Design review of a nanobody against a Fibularhizoctonia psychrophila nitroreductase domain-containing protein

Target sequence: MQSARVVLLTGAASQNLWAAVRTEFLATLGDNASAVEMHSAKFDGYAAGFGTVLFFEDQATLDKMAAAFPGVPDGFAAFSQNSTGMLQFAVWTALKAEGLGASLQHHGMAPSVAAAITQQLGISADWKNTAIMPFGVPTAEPGEKTFLPIEERVLDFE

Starting nanobody sequence: QVQLVESGGGSVQAGGSLRLSCAASGNITYFALMGWFRQGPGKEREGVASIRIILEETYYTDSVKGRFTISQDNAKNTIYLQMNSLKPEDTAMYFCAGAKKYSEDPLDPSEYDYWGRGTQVTVSS

The two are predicted to dock like this:
């Protein structure tokens, strides 16, 4: 059984999705005015792209797999997260190969945002949102990053 | 709560046109569905047209297909009903409605939780 579920929205549907996510997510910030202002600007950017890919894991499928293999405690939750991460990377890479930029957003971690997405799209509440990926023509270069030394992150044993 | 306010009703001769507007007090992407319903004297409310806000998919009752067009303008937080080729049987109070959940029955008034006060449309022979 495959647990991954994907929704692709382009054009007006993508813009409308981001307006819905914006409304629900900003409500979770309460009266934190600086957080509301910072996130508001980011939502404008997400809505301006060509489209959005929504990633889900189907909890009903995962529950069936766990019931079929009761000797694997908590394994399917971990397998699910690894699997969706690999799918998200594969899609990001495919978009990059087309000359498009993308980012990964996790507004669906807020329960009210997750509920709004599934309710408004008319999809099962068992579809647990794992990421929201807006994509389009890049307008900026990524910021400069710093890294820990590779010796601190990679051990090589013979 | 999001409020819905209809406008654009009035009297028109058969064959004429009217455009109804429904302004929401907030972002219309709060709703999965918005729609227009109508009620004649002594009758139950019936679905006329509805729109699935995220996908912009439209639904029409059979008697208005080809004559009525529902649309949305997100910048104005408004939906419209363009009513062309009006007939006397279109005479009714027209209500704007919204639903937070998508429904397989988008023209069923029981699926809608938010309602405007209505605007009268009268079509004379």
């Amino acid at each position: 059984m495959q647990s991954a579920r994907v929704v692709l929205l382009t054009g007006a549907a993508s813009q409308n999705l981001w307006a819905a996510v914006r409304t629900e997510f900003l409500a979770t910030l309460g009266d934190n005015a600086s957080a509301v202002e910072m996130h508001s600007a980011k939502f404008d950017g997400y809505a301006a792209g060509f489209g959005t890919v929504l990633f889900f894991e189907d909890q009903a499928t995962l529950d069936k797999m766990a019931a079929a293999f009761p000797g694997v405690p908590d394994g399917f939750a971990a397998f699910s997260q690894n699997s969706t991460g690999m799918l998200q990377f594969a899609v990001w890479t495919a978009l990059k190969a087309e000359g498009l930029g993308a980012s990964l957003q996790h507004h669906g971690m807020a329960p009210s945002v997750a509920a709004a997405i599934t309710q408004q799209l008319g999809i099962s509440a068992d579809w647990k949102n794992t990421a929201i990926m807006p994509f389009g023509v890049p307008t900026a270069e990524p910021g400069e990053k710093t890294f820990l030394p590779i010796e601190e992150r990679v051990l090589d044993f013979e | 709560q999001v409020q819905l306010v209809e406008s654009g009703g009035g009297s028109v001769q058969a064959g004429g046109s009217l455009r109804l507007s429904c302004a929401a007090s907030g972002n219309i992407t709060y709703f999965a569905l918005m729609g227009w319903f109508r009620q004649g004297p002594g009758k139950e409310r019936e679905g006329v047209a509805s729109i699935r806000i995220i996908l912009e998919e439209t639904y029409y009752t059979d008697s208005v297909k080809g004559r009525f067009t529902i649309s949305q303008d997100n910048a104005k937080n408004t939906i419209y009903l363009q009513m062309n080729s009006l007939k006397p049987e279109d005479t009714a109070m027209y209500f704007c409605a919204g639903a937070k959940k998508y429904s397989e029955d988008p023209l069923d008034p029981s699926e809608y939780d938010y309602w405007g006060r209505g605007t009268q449309v009268t079509v004379s022979s």

The site on this nitroreductase domain-containing protein was mostly helical. One side ran from target Ala12 to Glu24, with strand residue Leu9 nearby, and the other comprised Gln119, Gln120, Leu121 and the loop residue Gly122. Numbering is sequential along each chain and follows no antibody scheme. All structures and effects on binding described here came from computational prediction, not laboratory measurement.

In the starting design, target Asn16 formed hydrogen bonds with the backbone of binder Ile53 and Ile54 in CDR2, with Glu56 in the same loop, and with framework Asn74. Binder Thr29 in CDR1 and Ile54 each spanned both sides of the site, while Ala32, Arg52, Lys101 and Tyr102 met the stretch around target Gln120. Each mutant was made from and compared with the baseline, meaning the best design up to that point.

The binder bearing K101E was predicted to engage the target less tightly than the baseline. Lys101 in CDR3 had rested against target Gln119, and glutamate did the same. The contacts therefore did not explain the loss, though the reversal of charge may have contributed.

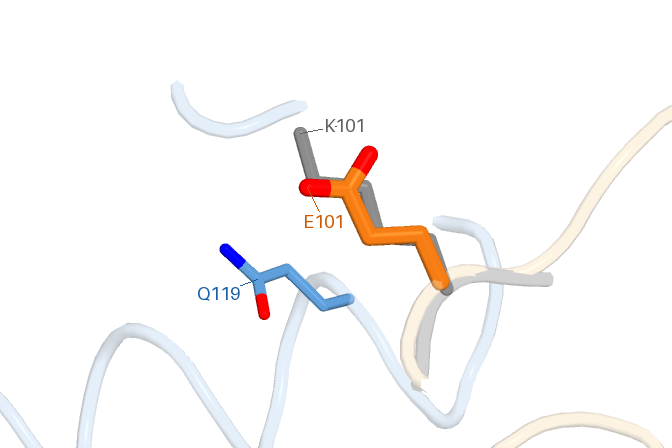
K101E beside target Gln119, with the old side chain in gray, the new one in orange and the target in blue. Dashes in these pictures mark polar contacts in a single prediction; the text counts only contacts that most of the models share.

The Y30R change was about neutral for predicted binding. Tyr30 in CDR1 had only grazed target Glu24 and Gln120. Arginine lay against target Thr23, formed a salt bridge with Glu24 and made a backbone hydrogen bond to Gln120. Binder Asn27 also gained a hydrogen bond to target Thr23, while binder Thr29 lost its packing against target Asn16. That loss and the cost of stripping water from charged groups may have cancelled the gains, and the mutation was not kept.

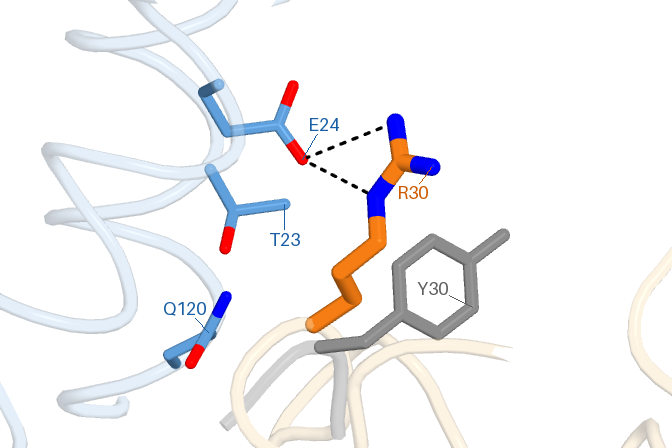
Y30R with target Thr23, Glu24 and Gln120.

Following I54M, the target was expected to be bound worse than by the baseline. Methionine preserved this CDR2 residue's backbone hydrogen bond to target Asn16 and its packing against Asn16, Leu17, Gln120 and Leu121. With the partners unchanged, one possible reason was that the branched, less flexible isoleucine fitted the space better.

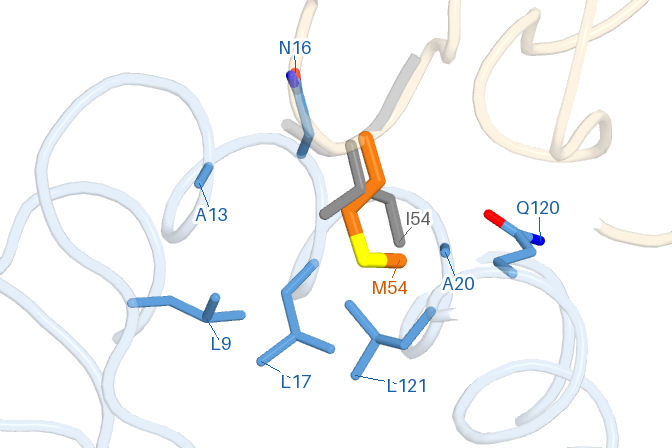
I54M among target Asn16, Leu17, Gln120 and Leu121.

The R52K mutant held the target less tightly than the baseline in the prediction. Arg52 in CDR2 had hydrogen-bonded to the backbone of target Leu121, whereas lysine found no lasting contact. Binder Tyr102 gained packing against target Leu121 but lost its backbone bond to target Gln119. Positive charge alone was apparently no substitute for arginine's reach and hydrogen-bonding geometry.

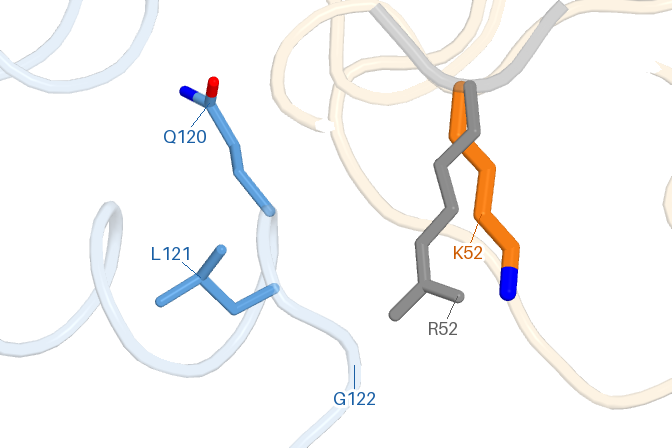
R52K near target Gln120, Leu121 and Gly122.

The T29F mutation helped predicted binding. Phenylalanine kept this CDR1 position's packing against target Asn16, Ala19 and Ala20 and its backbone bond to Gln120, while giving up threonine's hydrogen bond to the Ala20 backbone. Binder Asn27 gained a hydrogen bond to target Thr23. The small alanines plausibly offered a nonpolar surface that a ring covered well, although the neighboring bond may also have helped. This mutant became the baseline.

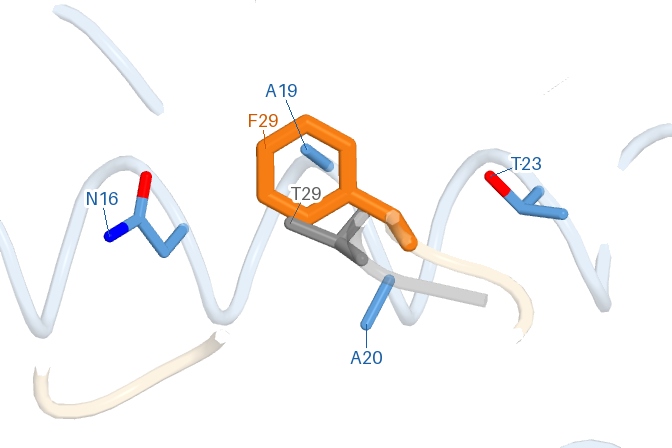
T29F against target Asn16, Ala19, Ala20 and Thr23.

With N27L, the target was predicted to be bound far worse than by the new baseline. Leucine's side chain could not reproduce the hydrogen bond from Asn27 in CDR1 to target Thr23. The mutant could not be placed reliably on the target, so that missing bond remained only a plausible cause.

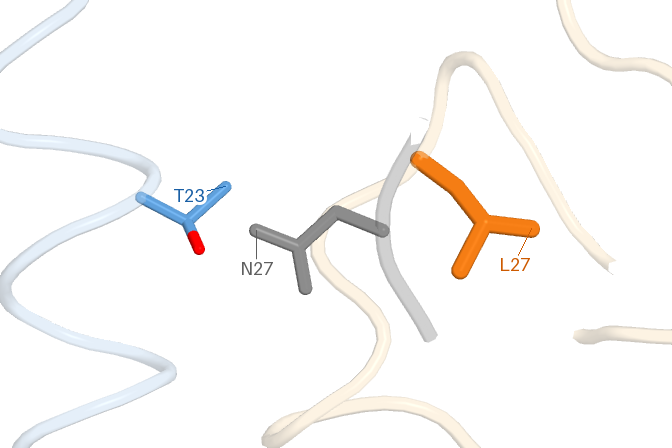
N27L laid onto the earlier design's pose, beside target Thr23.

The binder carrying E56L was computed to engage the target about as tightly as the baseline. The hydrogen bond from Glu56 in CDR2 to target Asn16 gave way to glancing contact with Ala12 and Asn16, and binder Ile54 picked up packing against target Ala20. The bond thus seemed dispensable, or else was offset by the new packing. The baseline kept Glu56.

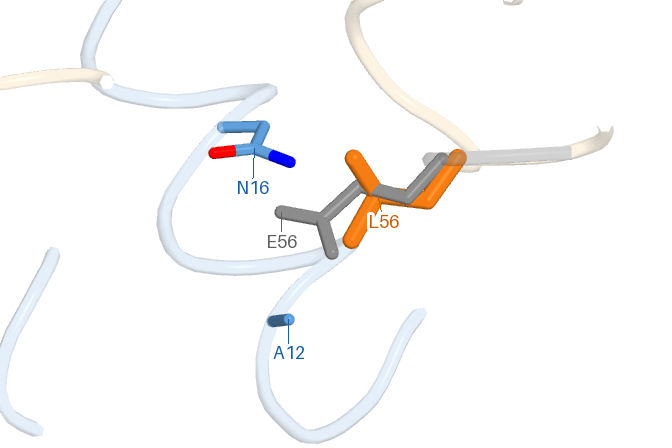
E56L next to target Ala12 and Asn16.

The K101L change hurt modelled binding severely. Leucine still lay against target Gln119, as lysine had, but the contacts of CDR2 shifted: binder Leu55 settled against target Leu121, and binder Arg52 lost its bond to that residue's backbone. Taken with K101E, this suggested that the position benefited from lysine's positive charge or length, beyond simply touching its partner.

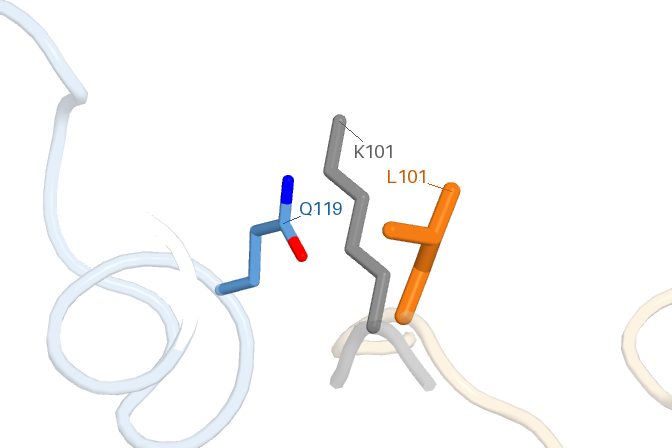
K101L alongside target Gln119.

After E56W, predicted binding was far weaker than the baseline's. Tryptophan exchanged the hydrogen bond to target Asn16 for packing against Ala12, and binder Leu55 gained contact with target Leu121. Since leucine at position 56 had shed the same bond without penalty, the bulk of the indole ring was the likelier problem.

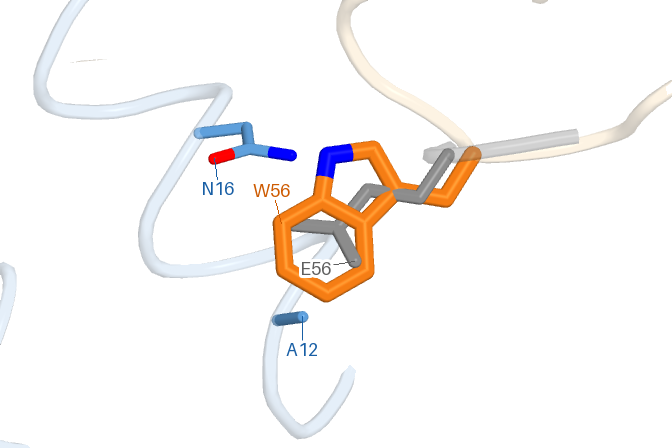
E56W with target Ala12 and Asn16.

The binder bearing L55Q was expected to hold the target far less tightly than the baseline. Leu55 in CDR2 had only brushed target Leu9 and Ala13, and glutamine instead made faint contact with Gln120 and Leu121. Binder Arg52 lost its hydrogen bond to the target Leu121 backbone, which suggested that even a lightly engaged residue could matter through its neighbors.

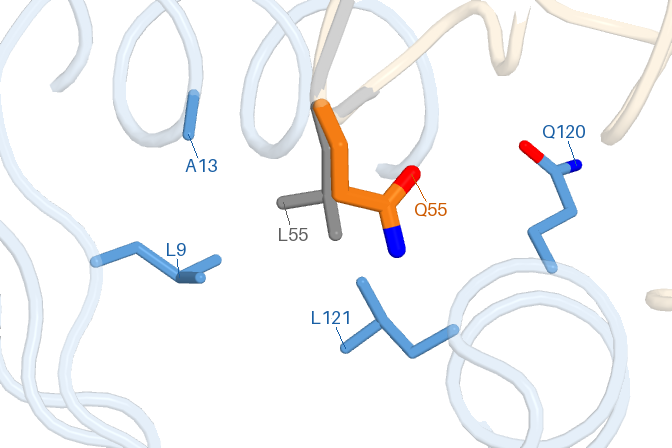
L55Q amid target Leu9, Ala13, Gln120 and Leu121.

The L55Y mutation sharply reduced predicted binding. Tyrosine left leucine's light contacts behind, packed against target Leu121 and hydrogen-bonded to its backbone, while binder Arg52 again lost its own bond there. Both replacements at position 55 had turned toward the arginine's partner and may have displaced the arginine, a cost that tyrosine's new contacts apparently did not repay.

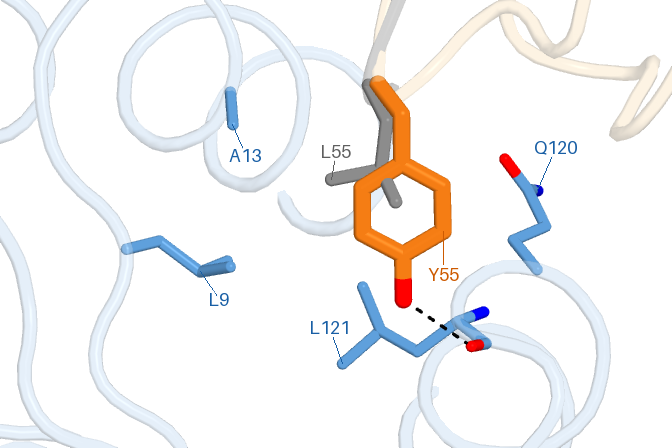
L55Y with target Leu9, Ala13, Gln120 and Leu121.

Following Y30N, the target was bound worse than by the baseline in the prediction. Asparagine skimmed target Glu24 and Gln120 much as tyrosine had, and also brushed Thr23, while binder Ile54 gained packing against target Ala20. These small differences gave no clear reason for the decline.

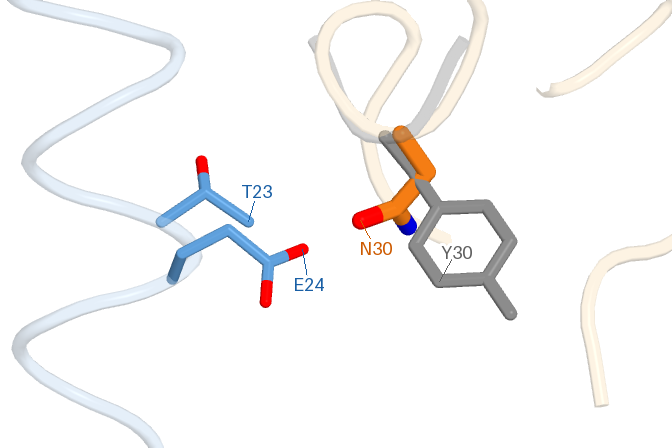
Y30N near target Thr23 and Glu24.

The binder bearing P106R was predicted to engage the target more tightly than the baseline. Neither proline nor arginine at this CDR3 position made a persistent target contact, so the interface did not account for the gain. Altered loop flexibility and added positive charge were both possible causes. The mutation joined T29F in the baseline.

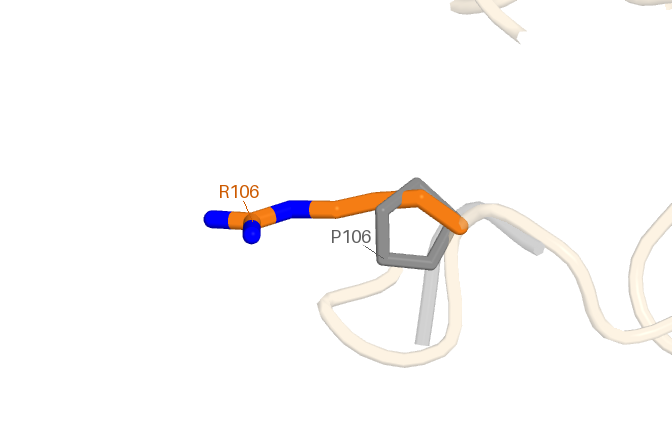
P106R, with no target residue close enough to be drawn.

The Y102S change greatly weakened computed binding relative to that baseline. Serine retained the backbone-to-backbone hydrogen bond between this CDR3 position and target Gln119 but lost tyrosine's packing against Gly122. Binder Ile54 gained contact with target Ala20. Glycine leaves the main chain exposed for a flat ring to lie against, and serine was probably too small to cover it.

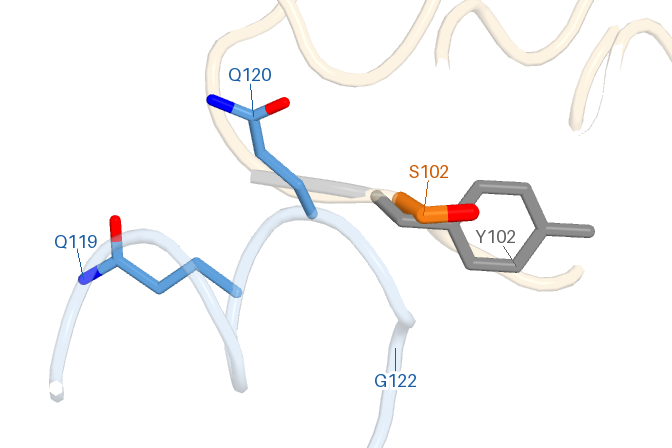
Y102S beside target Gln119, Gln120 and Gly122.

With N27Q, the target was expected to be bound much worse than by the baseline. Glutamine touched target Thr23 but did not form asparagine's hydrogen bond, despite carrying the same amide just one methylene farther out. Together with N27L, this implied that the position needed both a polar group and the appropriate length.

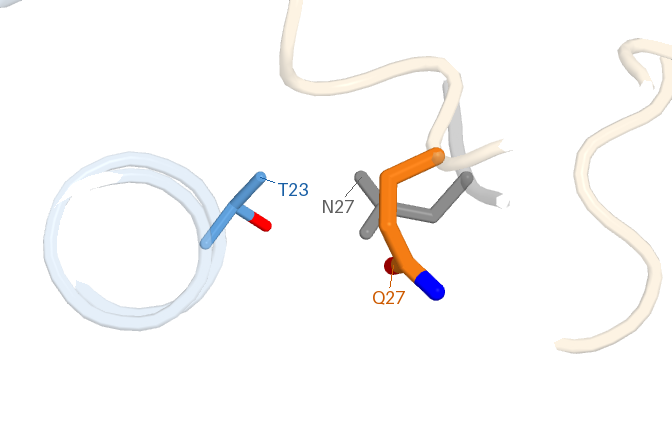
N27Q next to target Thr23.

The I54Y mutant was modelled as binding far less tightly than the baseline. Isoleucine had nestled among target Asn16, Leu17, Gln120 and Leu121, but no dependable arrangement of the complex emerged with tyrosine. Its ring may have been too large for the space between the two sides of the site.

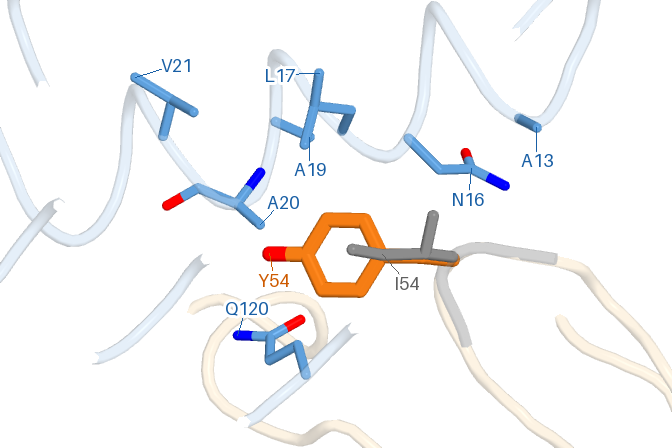
I54Y laid onto the earlier design's pose, near target Ala13, Asn16, Leu17, Ala20 and Gln120.

The I54Q change badly hurt predicted binding. The mutant's position on the target was again uncertain, leaving no new contacts to interpret. A polar amide would presumably be costly to bury beside target Leu17 and Leu121, where isoleucine had sat. Like methionine and tyrosine, glutamine also lacked isoleucine's compact, beta-branched shape.

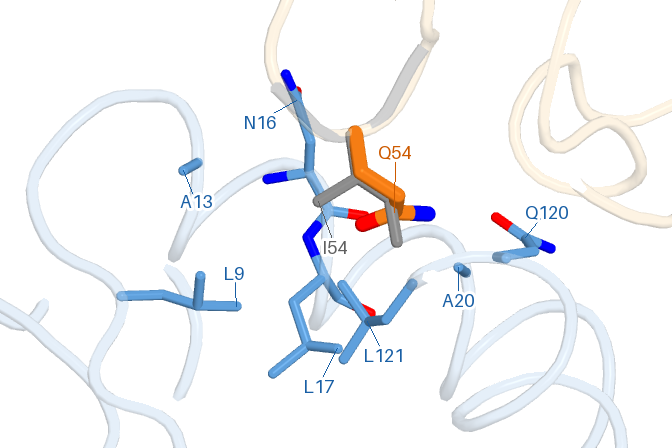
I54Q laid onto the earlier design's pose, among target Asn16, Leu17, Gln120 and Leu121.

The best design overall combined T29F and P106R. It was predicted to bind far better than the starting nanobody, and its interface was modelled with confidence.

Final nanobody sequence: QVQLVESGGGSVQAGGSLRLSCAASGNIFYFALMGWFRQGPGKEREGVASIRIILEETYYTDSVKGRFTISQDNAKNTIYLQMNSLKPEDTAMYFCAGAKKYSEDRLDPSEYDYWGRGTQVTVSS

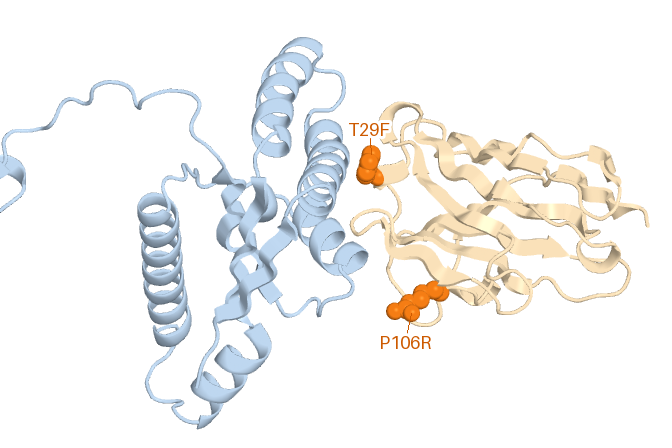
The whole final complex, with the target in pale blue, the binder in pale orange and the side chains of binder Phe29 and Arg106 as orange spheres.

The predictions favored a binder with closely fitted hydrophobic residues at the center of the site: an aromatic Phe29 over target Asn16, Ala19 and Ala20, and a compact, branched Ile54 against target Leu17 and Leu121. Around these, they favored the short amide of Asn27 for target Thr23, the guanidinium of Arg52 for the target Leu121 backbone, Lys101 beside target Gln119, and the ring of Tyr102 against target Gly122. Binder Ala32, Ile53 and Asn74 also made contacts but were never varied. Arginine was preferred to proline at binder position 106, for reasons the contacts did not reveal.

The binder tolerated arginine at position 30 and leucine at 56 without predicted gain. The predictions argued against asparagine at 30, a bulky ring at 56, and replacements of Leu55 or Lys101 that cost Arg52 its hydrogen bond. They also disfavored seemingly conservative swaps at binder positions 27, 52 and 54, where exact length and shape appeared to matter. A new contact was no guarantee of better predicted binding, especially when it came at the expense of an existing one.